Student: The target is a ketosteroid isomerase-like protein from Bacteroidota: MKKIALSVLVLYISLSGFAQNFTKDENAIKQLIEDYKVSINKADTILGVKVWADIPEVSFIHPRGHEKGWNGVKDNFYGMFRERFKTRDLKSSNETINVYNNVAWVEFYWVYDATFADGTAMQSKGRETQILKKINNNWRIVHVHYSGMPKTGEKEGF

The starting design is an 87-residue minibinder: RRRSDDDDSDDADYTAAELFLRYQRAHQNGDEAKLERVKRQQPFFYARQRAIIAASGGSSSSPAARDARAQLKSFRIQMDMYHFFNG

Computed backbone of the complex, before any changes:
């Protein structure tokens, strides 16, 4: 009786501790993903400075090209969102977060809804991998690669 | 609104900007079979595209030429953004 009750309590404590031990890093990365989406939705390069790393290795691959460094991302990604769209609404789903020391990678699916200046609407869907690095105790994006939805497979990728 | 790239359907599902770029590419490549298919299957689009292109080549001060050039610029922007996300 007492051995069984102690074993159940130890298991319960371990499960409770495991649930409470979602790492500080995973919670910070969840917030970074939210800040990333807000930065795109507002075309906000001030927030972008806090989301992206400022190191030479920063790299962003998208279907139309390859941006290098924060200045490349600022000018050719955030600048395009600000200039081309009247409204912006980026959503994500199925986020996975994998942390290994000061490096992490994130995978998620996205839906982007927008309007152009003439009122024409568009929607696009895709999938994204981000590589993150913990720099001065802050998580930052060092790499993004995204593509549209699968075009030739039997599975749409969700 | 959603369109699969595996869909073998004709041009009926394309936006105006997508149709413009597909037409322009076929025209530049001298693909007469594709141009004739567009003319037959999408006669309103074909006539409109030819009119817009012709007007855009007119005098820079003409109101019709200015309107046509603005419309072409808008189509190009919309198609550029489509490809930015989708390839």
């Amino acid at each position: 009786m007492k051995k069984i009750a102690l074993s159940v309590l130890v298991l319960y404590i371990s499960l409770s501790g495991f649930a409470q031990n979602f790492t500080k890093d995973e919670n910070a990365i969840k917030q970074l993903i939210e800040d990333y989406k807000v930065s795109i939705n507002k075309a906000d390069t001030i927030l972008g400075v806090k989301v992206w790393a400022d190191i030479p290795e920063v790299s962003f691959i998208h279907p139309r090209g390859h941006e290098k460094g924060w200045n490349g991302v600022k000018d050719n990604f955030y600048g395009m969102f600000r200039e081309r769209f009247k409204t912006r609404d980026l959503k994500s789903s199925n986020e996975t977060i994998n942390v290994y020391n000061n490096v992490a990678w994130v995978e998620f699916y996205w839906v982007y809804d927008a309007t152009f200046a003439d009122g024409t609407a568009m929607q696009s869907k895709g999938r994204e991998t981000q590589i993150l690095k913990k720099i001065n105790n802050n998580w930052r994006i060092v790499h993004v690669h995204y593509s549209g939805m699968p075009k030739t497979g039997e599975k749409e990728g969700f | 609104r959603r369109r699969s790239d595996d869909d073998d359907s004709d041009d009926a599902d394309y936006t105006a900007a997508e149709l413009f770029l597909r037409y322009q590419r076929a025209h530049q490549n001298g693909d007469e079979a594709k141009l004739e298919r567009v003319k037959r299957q999408q006669p309103f689009f074909y006539a409109r595209q030819r009119a817009i292109i012709a007007a855009s080549g007119g005098s820079s001060s003409s109101p019709a030429a200015r309107d046509a050039r603005a419309q072409l610029k808008s189509f190009r922007i919309q198609m550029d953004m489509y490809h930015f996300f989708n390839g």

What is the site like?

Tutor: The target's strands supply aromatic side chains, including F60, W110, Y112, F116 and Y146, and a stretch running from T120 to S124. Its helical residues include F77, M80, F81 and R84, and its loops add R64, F85 and D118. All structures and binding outcomes here are computed predictions, with nothing measured in an assay.

Student: What does I77F do in the binder's third helix?

Tutor: It ranks worse than the start, which remains the baseline, our best design so far. Neither can be placed reliably on the target, so contacts cannot explain the difference.

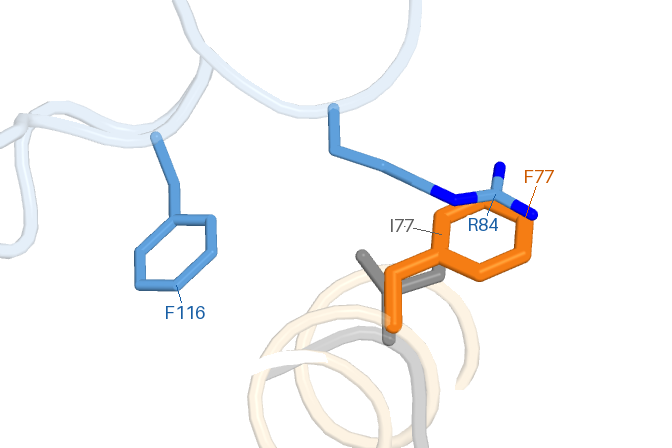
I77F is shown with target R84 and F116, with the old side chain gray, the new one orange and target residues blue. The close-ups each come from a single predicted structure, whose polar contacts are dashed; the discussion ignores those that don't recur across predictions.

Student: And M81F+F84D, further along that helix?

Tutor: Predicted binding is reduced. One position gains a ring while the other trades its ring for a negative charge, but the pose is still uncertain and neither change can be singled out.

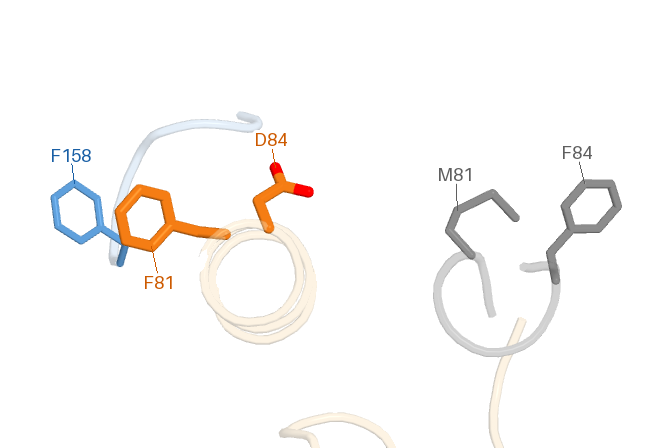
M81F+F84D is shown with target F158, the old binder laid onto the new pose.

Student: What about M81Y alone?

Tutor: This variant is inferior by the score. A bulky aromatic replaces flexible methionine, again without a dependable pose to show why that matters. The start stays as the baseline.

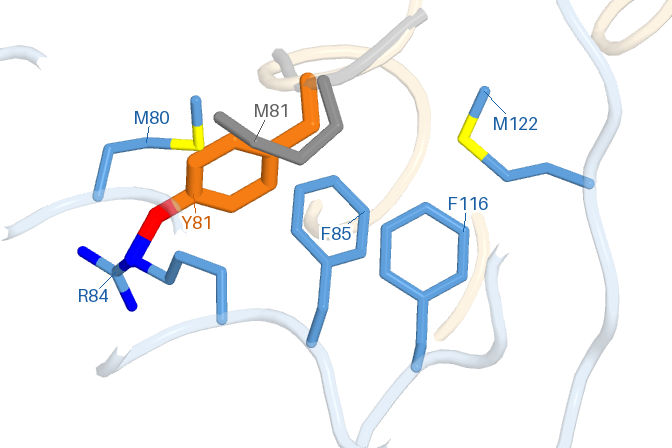
M81Y is shown with target M80, R84, F85, F116 and M122.

Student: How does R2P+N86H fare?

Tutor: It ranks better and becomes the baseline. The binder now has a credible pose, in which H86, at the end of its third helix, hydrogen bonds to target S124. Binder P2 sits in a loop and makes no consistent target contact. The histidine offers the more direct explanation, but the changes arrive together and either could contribute.

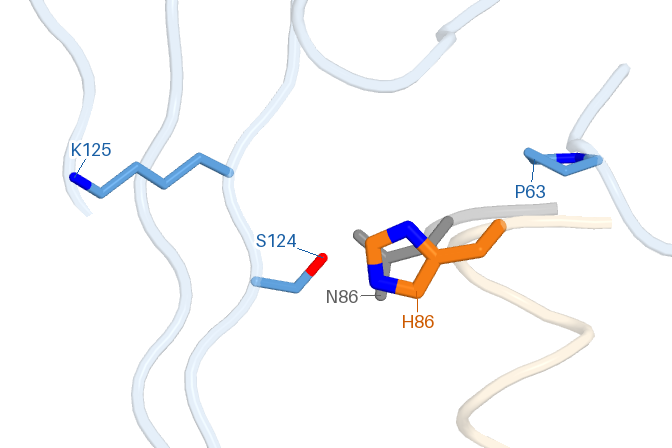
N86H is shown with target P63, S124 and K125.

Student: What happens with F85Y, next door on the binder?

Tutor: Predicted affinity is higher, and the change is kept. Both rings lie against the same largely aromatic pocket, formed by target F81, W110, Y112, M122, S124 and Y146, so those contacts don't explain the hydroxyl's benefit.

Elsewhere, the binder's first helix gains contacts: A17 meets target T120, and F20 meets target F116 and T120. Binder S74 loses a hydrogen bond to target D118, and binder D80 stops resting against target R64 and R84. A shift in how the binder sits may account for the gain.

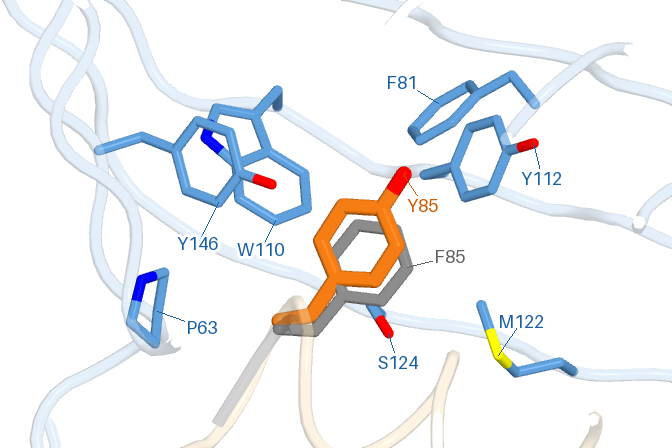
F85Y is shown with target F81, W110, Y112, M122, S124 and Y146.

Student: What comes of Y82R+Y85D?

Tutor: The modelled interface deteriorates sharply, leaving no reliable pose. In the baseline, binder Y82 leans on target M122 and Y85 occupies the aromatic pocket. Both become charged, and burying a charge against nonpolar surface costs it favorable interactions with water. That is a likely cause, though each change's share is unknown.

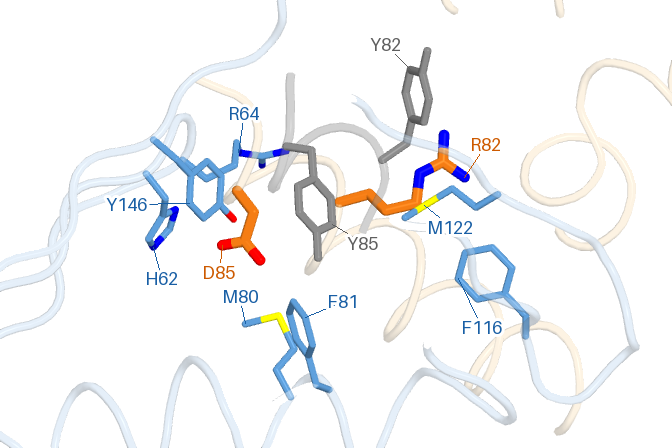
Y82R+Y85D is laid onto the earlier pose, with target residues including F81, F116, M122 and Y146.

Student: And H86Y+G87S, at the binder's tip?

Tutor: It ranks far worse. In the baseline, H86 rests against target S124 and the terminal G87 only grazes target P63 and R64, whereas the variant has no settled placement. Both changes add bulk, but these sparse contacts don't establish why the loss is so large.

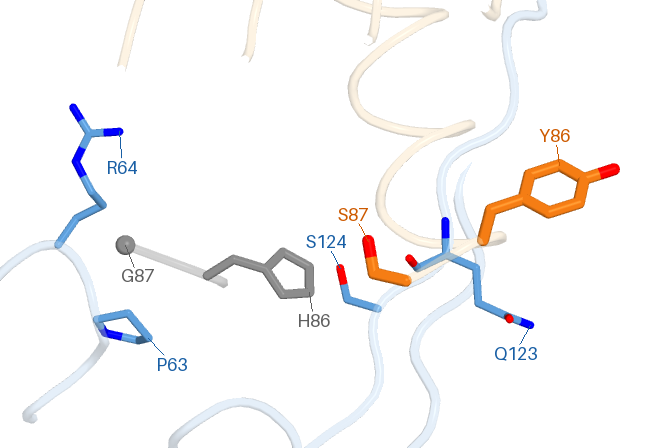
H86Y+G87S is laid onto the earlier pose, with target P63, R64, Q123 and S124.

Student: What does L21N do in the binder's first helix?

Tutor: Predicted binding is improved, so N21 joins the baseline. Leucine sits against target T120, while asparagine just brushes T120 and A121. Binder D80 also gains a backbone hydrogen bond with target R64. Since local contact diminishes, the benefit may come from an adjustment across the interface.

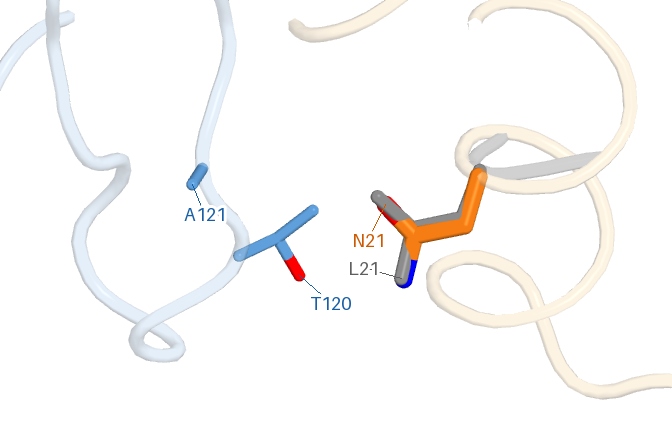
L21N is shown with target T120 and A121.

Student: How about Y85E?

Tutor: Predicted affinity is much lower. Tyrosine's contacts in the aromatic pocket give way to an uncertain pose. This time position 85 changes alone, which supports the inference that the pocket tolerates a negative charge poorly.

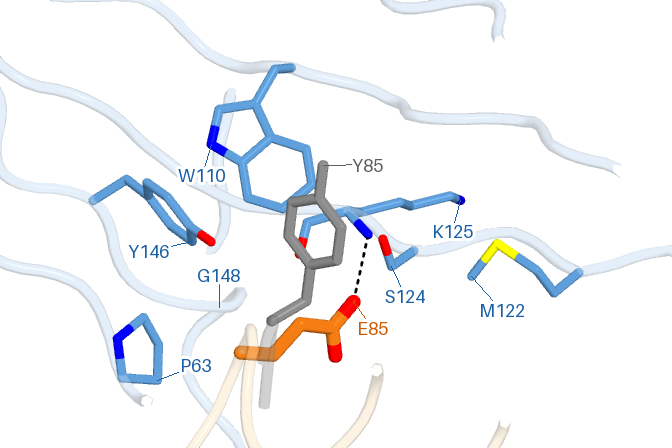
Y85E is shown with target residues including W110, M122, S124 and Y146.

Student: What about the uncharged pair S74Q+Y85N?

Tutor: That variant is far inferior by the score, despite forming new hydrogen bonds. In the third helix, Q74 bonds to target D118, which serine hardly reaches, and N85 bonds to target Y146. But tyrosine's broad packing disappears. Binder Q78 also loses its packing against target T120, and binder D80 loses its backbone bond with target R64 and its salt bridge with R84. The new bonds apparently cannot repay those losses.

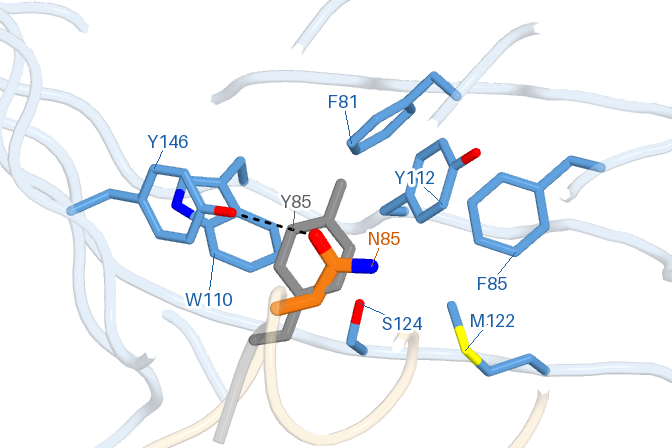
Y85N is shown with target residues including F81, W110, Y112 and Y146.

Student: How does A17S+Y85M turn out?

Tutor: The modelled interface improves, and both changes carry forward. In the first helix, S17 keeps alanine's contact with target T120 and adds a hydrogen bond to it, a natural pairing for two hydroxyl-bearing residues. M85 retains target W110, Y112 and S124 but gives up F81, M122 and Y146, and binder D80 loses its backbone bond with target R64. Flexible, nonpolar methionine may fit comfortably with fewer partners, or serine may supply the gain. The pair doesn't separate them.

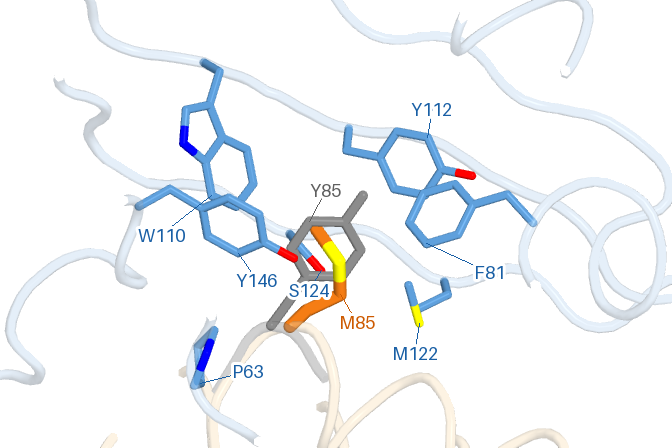
Y85M is shown with target residues including F81, W110, Y112, S124 and Y146.

Student: And I77F+M85W?

Tutor: Predicted binding is greatly reduced. Binder I77 touches target R84 and F116, while F77 keeps only R84. W85 reaches all the pocket residues that tyrosine does, so more contact partners need not mean a better fit. Tryptophan could be too bulky, though this variant alone cannot assign the loss.

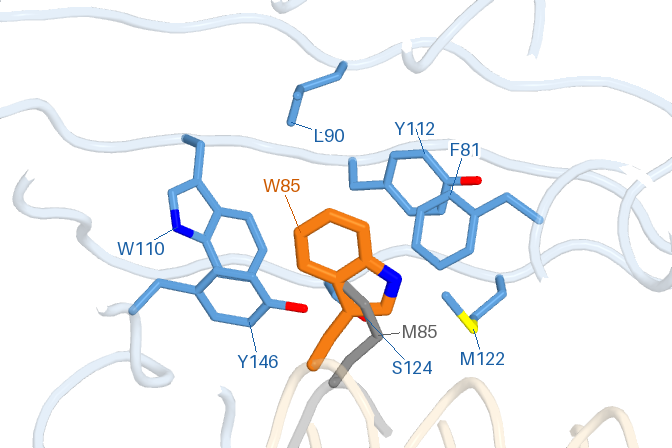
M85W is shown with target residues including F81, L90, W110, Y112 and Y146.

Student: What does E32V+H86F give?

Tutor: Predicted binding is essentially unchanged, and the baseline stands. Position 32, in the binder's second helix, has no lasting target contact with either side chain. F86 keeps target S124 and adds G148. Binder F84 gains packing and a backbone hydrogen bond with target Y146, and M85 reaches target F81, yet these additions bring no clear advantage.

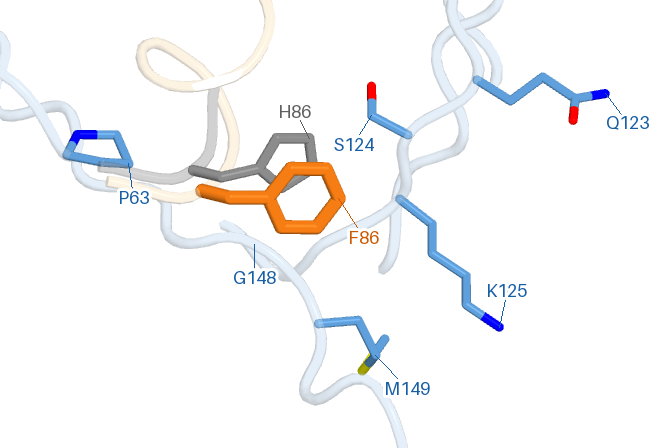
H86F is shown with target residues including P63, S124 and G148.

Student: What about I77F by itself on this baseline?

Tutor: It ranks about the same and is not kept. The ring holds on to target R84 and exchanges F116 for E83, while binder D80 gains a salt bridge and a backbone hydrogen bond with target R64. Because I77F alone is tolerated here, the large loss with I77F+M85W points to tryptophan, either by itself or in combination with F77.

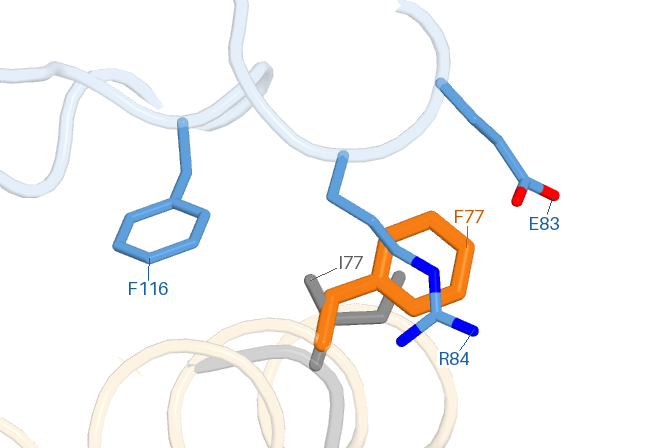
I77F is shown with target E83, R84 and F116.

Student: And N21S, back in the first helix?

Tutor: The two are about level by the score, so N21 stays. Asparagine skims target T120 and A121, and serine skims only T120. Such light contact suggests that either small polar residue can serve here.

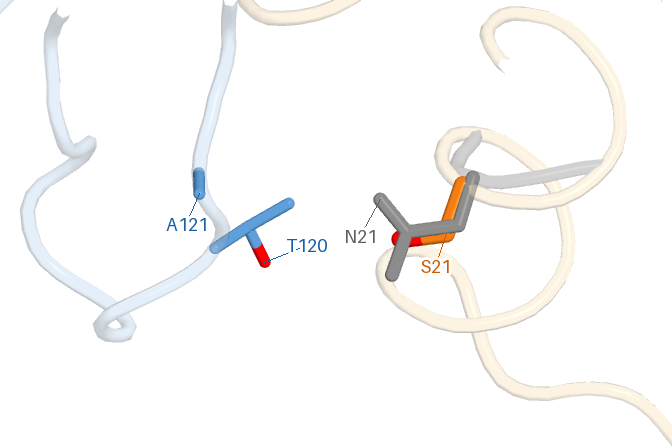
N21S is shown with target T120 and A121.

Student: How does M81L compare?

Tutor: Predicted affinity is lower. Binder M81 nestles among target M80, F81, R84, F85 and F116, and leucine keeps all but F81. Binder D80 loses its salt bridge with target R84. Binder F84 leaves target F60, gaining contact with R64 and a backbone hydrogen bond with Y146. Leucine is also hydrophobic, so shape probably matters: methionine's longer, unbranched chain may reach where leucine cannot.

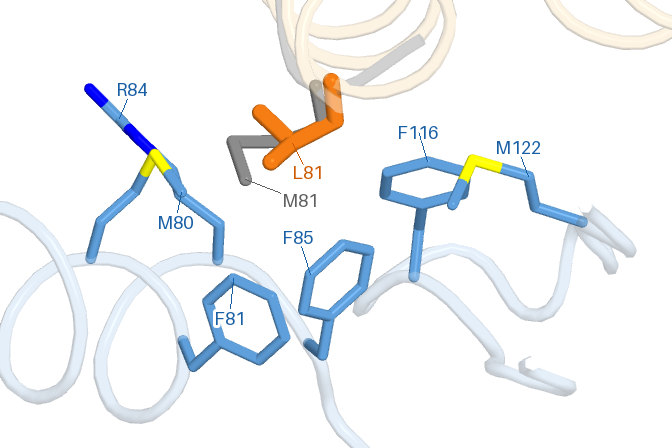
M81L is shown with target M80, F81, R84, F85, F116 and M122.

Student: What happens with Q78D, in the third helix?

Tutor: The modelled interface deteriorates severely. Binder Q78 lies against target F116 and T120 and hydrogen bonds to D118 and T120, while the aspartate variant has no trustworthy pose. Aspartate is shorter, lacks the amide's hydrogen bond donor and would bring a negative charge near target D118. Any of these could contribute.

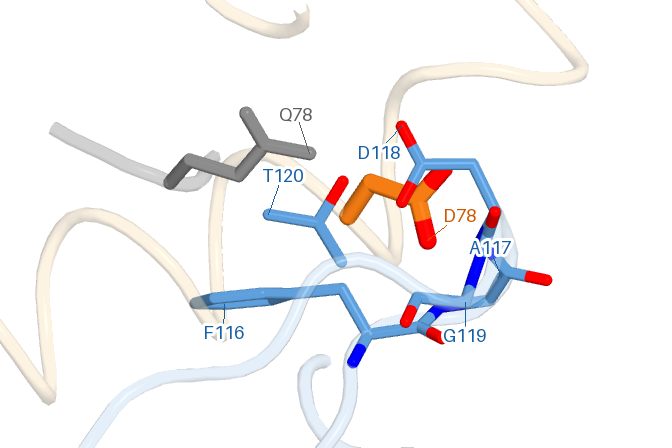
Q78D is laid onto the earlier pose, with target residues F116 through T120.

Student: And M81I+M85V?

Tutor: It ranks far worse, and its placement becomes uncertain. Binder M81 normally reaches the cluster around target F81 and F116, and M85 reaches target W110 and Y112. Isoleucine and valine are shorter and branch next to the backbone, so they may reach less well and suit the helix less. Their separate effects are unknown.

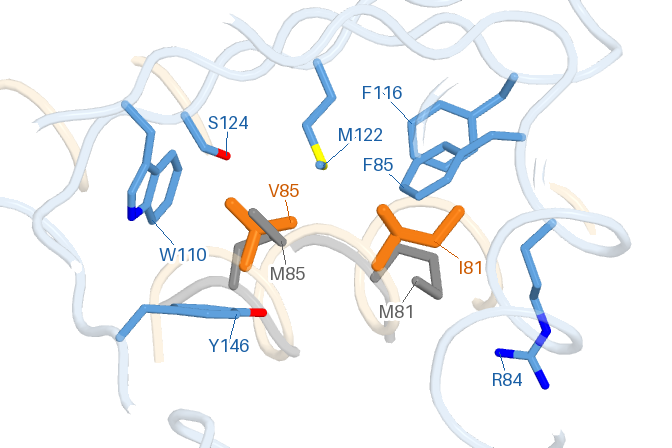
M81I+M85V is laid onto the earlier pose, with target residues including R84, F85, W110 and F116.

Student: Which design comes out best overall?

Tutor: The baseline carrying R2P+A17S+L21N+F85M+N86H, which ranks far better than the start and has a confidently predicted interface. Its sequence is: RPRSDDDDSDDADYTASELFNRYQRAHQNGDEAKLERVKRQQPFFYARQRAIIAASGGSSSSPAARDARAQLKSFRIQMDMYHFMHG

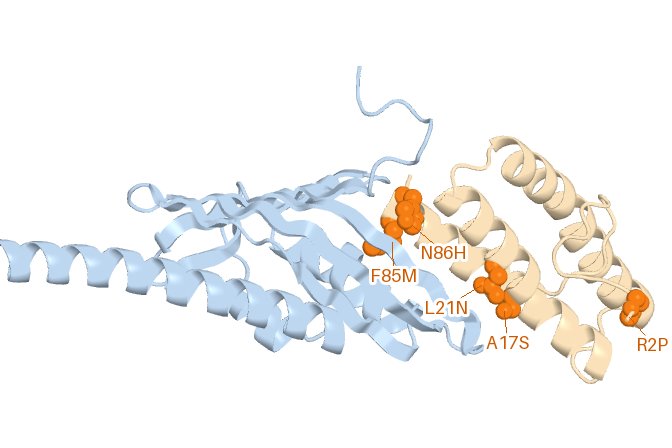
The whole complex is shown with the target pale blue, the binder pale orange and side chains that differ from the start as orange spheres.

Student: So what does this target want from a binder?

Tutor: The predictions favor a hydrophobic face on the binder's third helix, carried by positions 81, 84 and 85. Methionine is preferred at 81. F84 lies against target F60, H62, F77, M80 and F81, which suggests keeping an aromatic there, though no variant isolates it. At 85, methionine or tyrosine suits the pocket by target W110 and Y112. Binder I77 and Y82 extend the packing to target F116 and M122, respectively.

Around that core, the predictions favor polar partners: glutamine at 78 for target D118 and T120, aspartate at 80 for target R84, and histidine at 86 beside target S124, where phenylalanine also appears tolerated. On the first helix, S17 bonds to target T120, F20 covers target F116, T120 and M122, and Q24 and Q28 bond to the target's strand backbone. Position 21 does well when small and polar.

They disfavor acidic residues at binder positions 78 and 85 and leucine at 81. Paired changes also argue against isoleucine at 81 and asparagine, valine or tryptophan at 85. Matching each pocket's shape and polarity appears to count for more than adding contacts.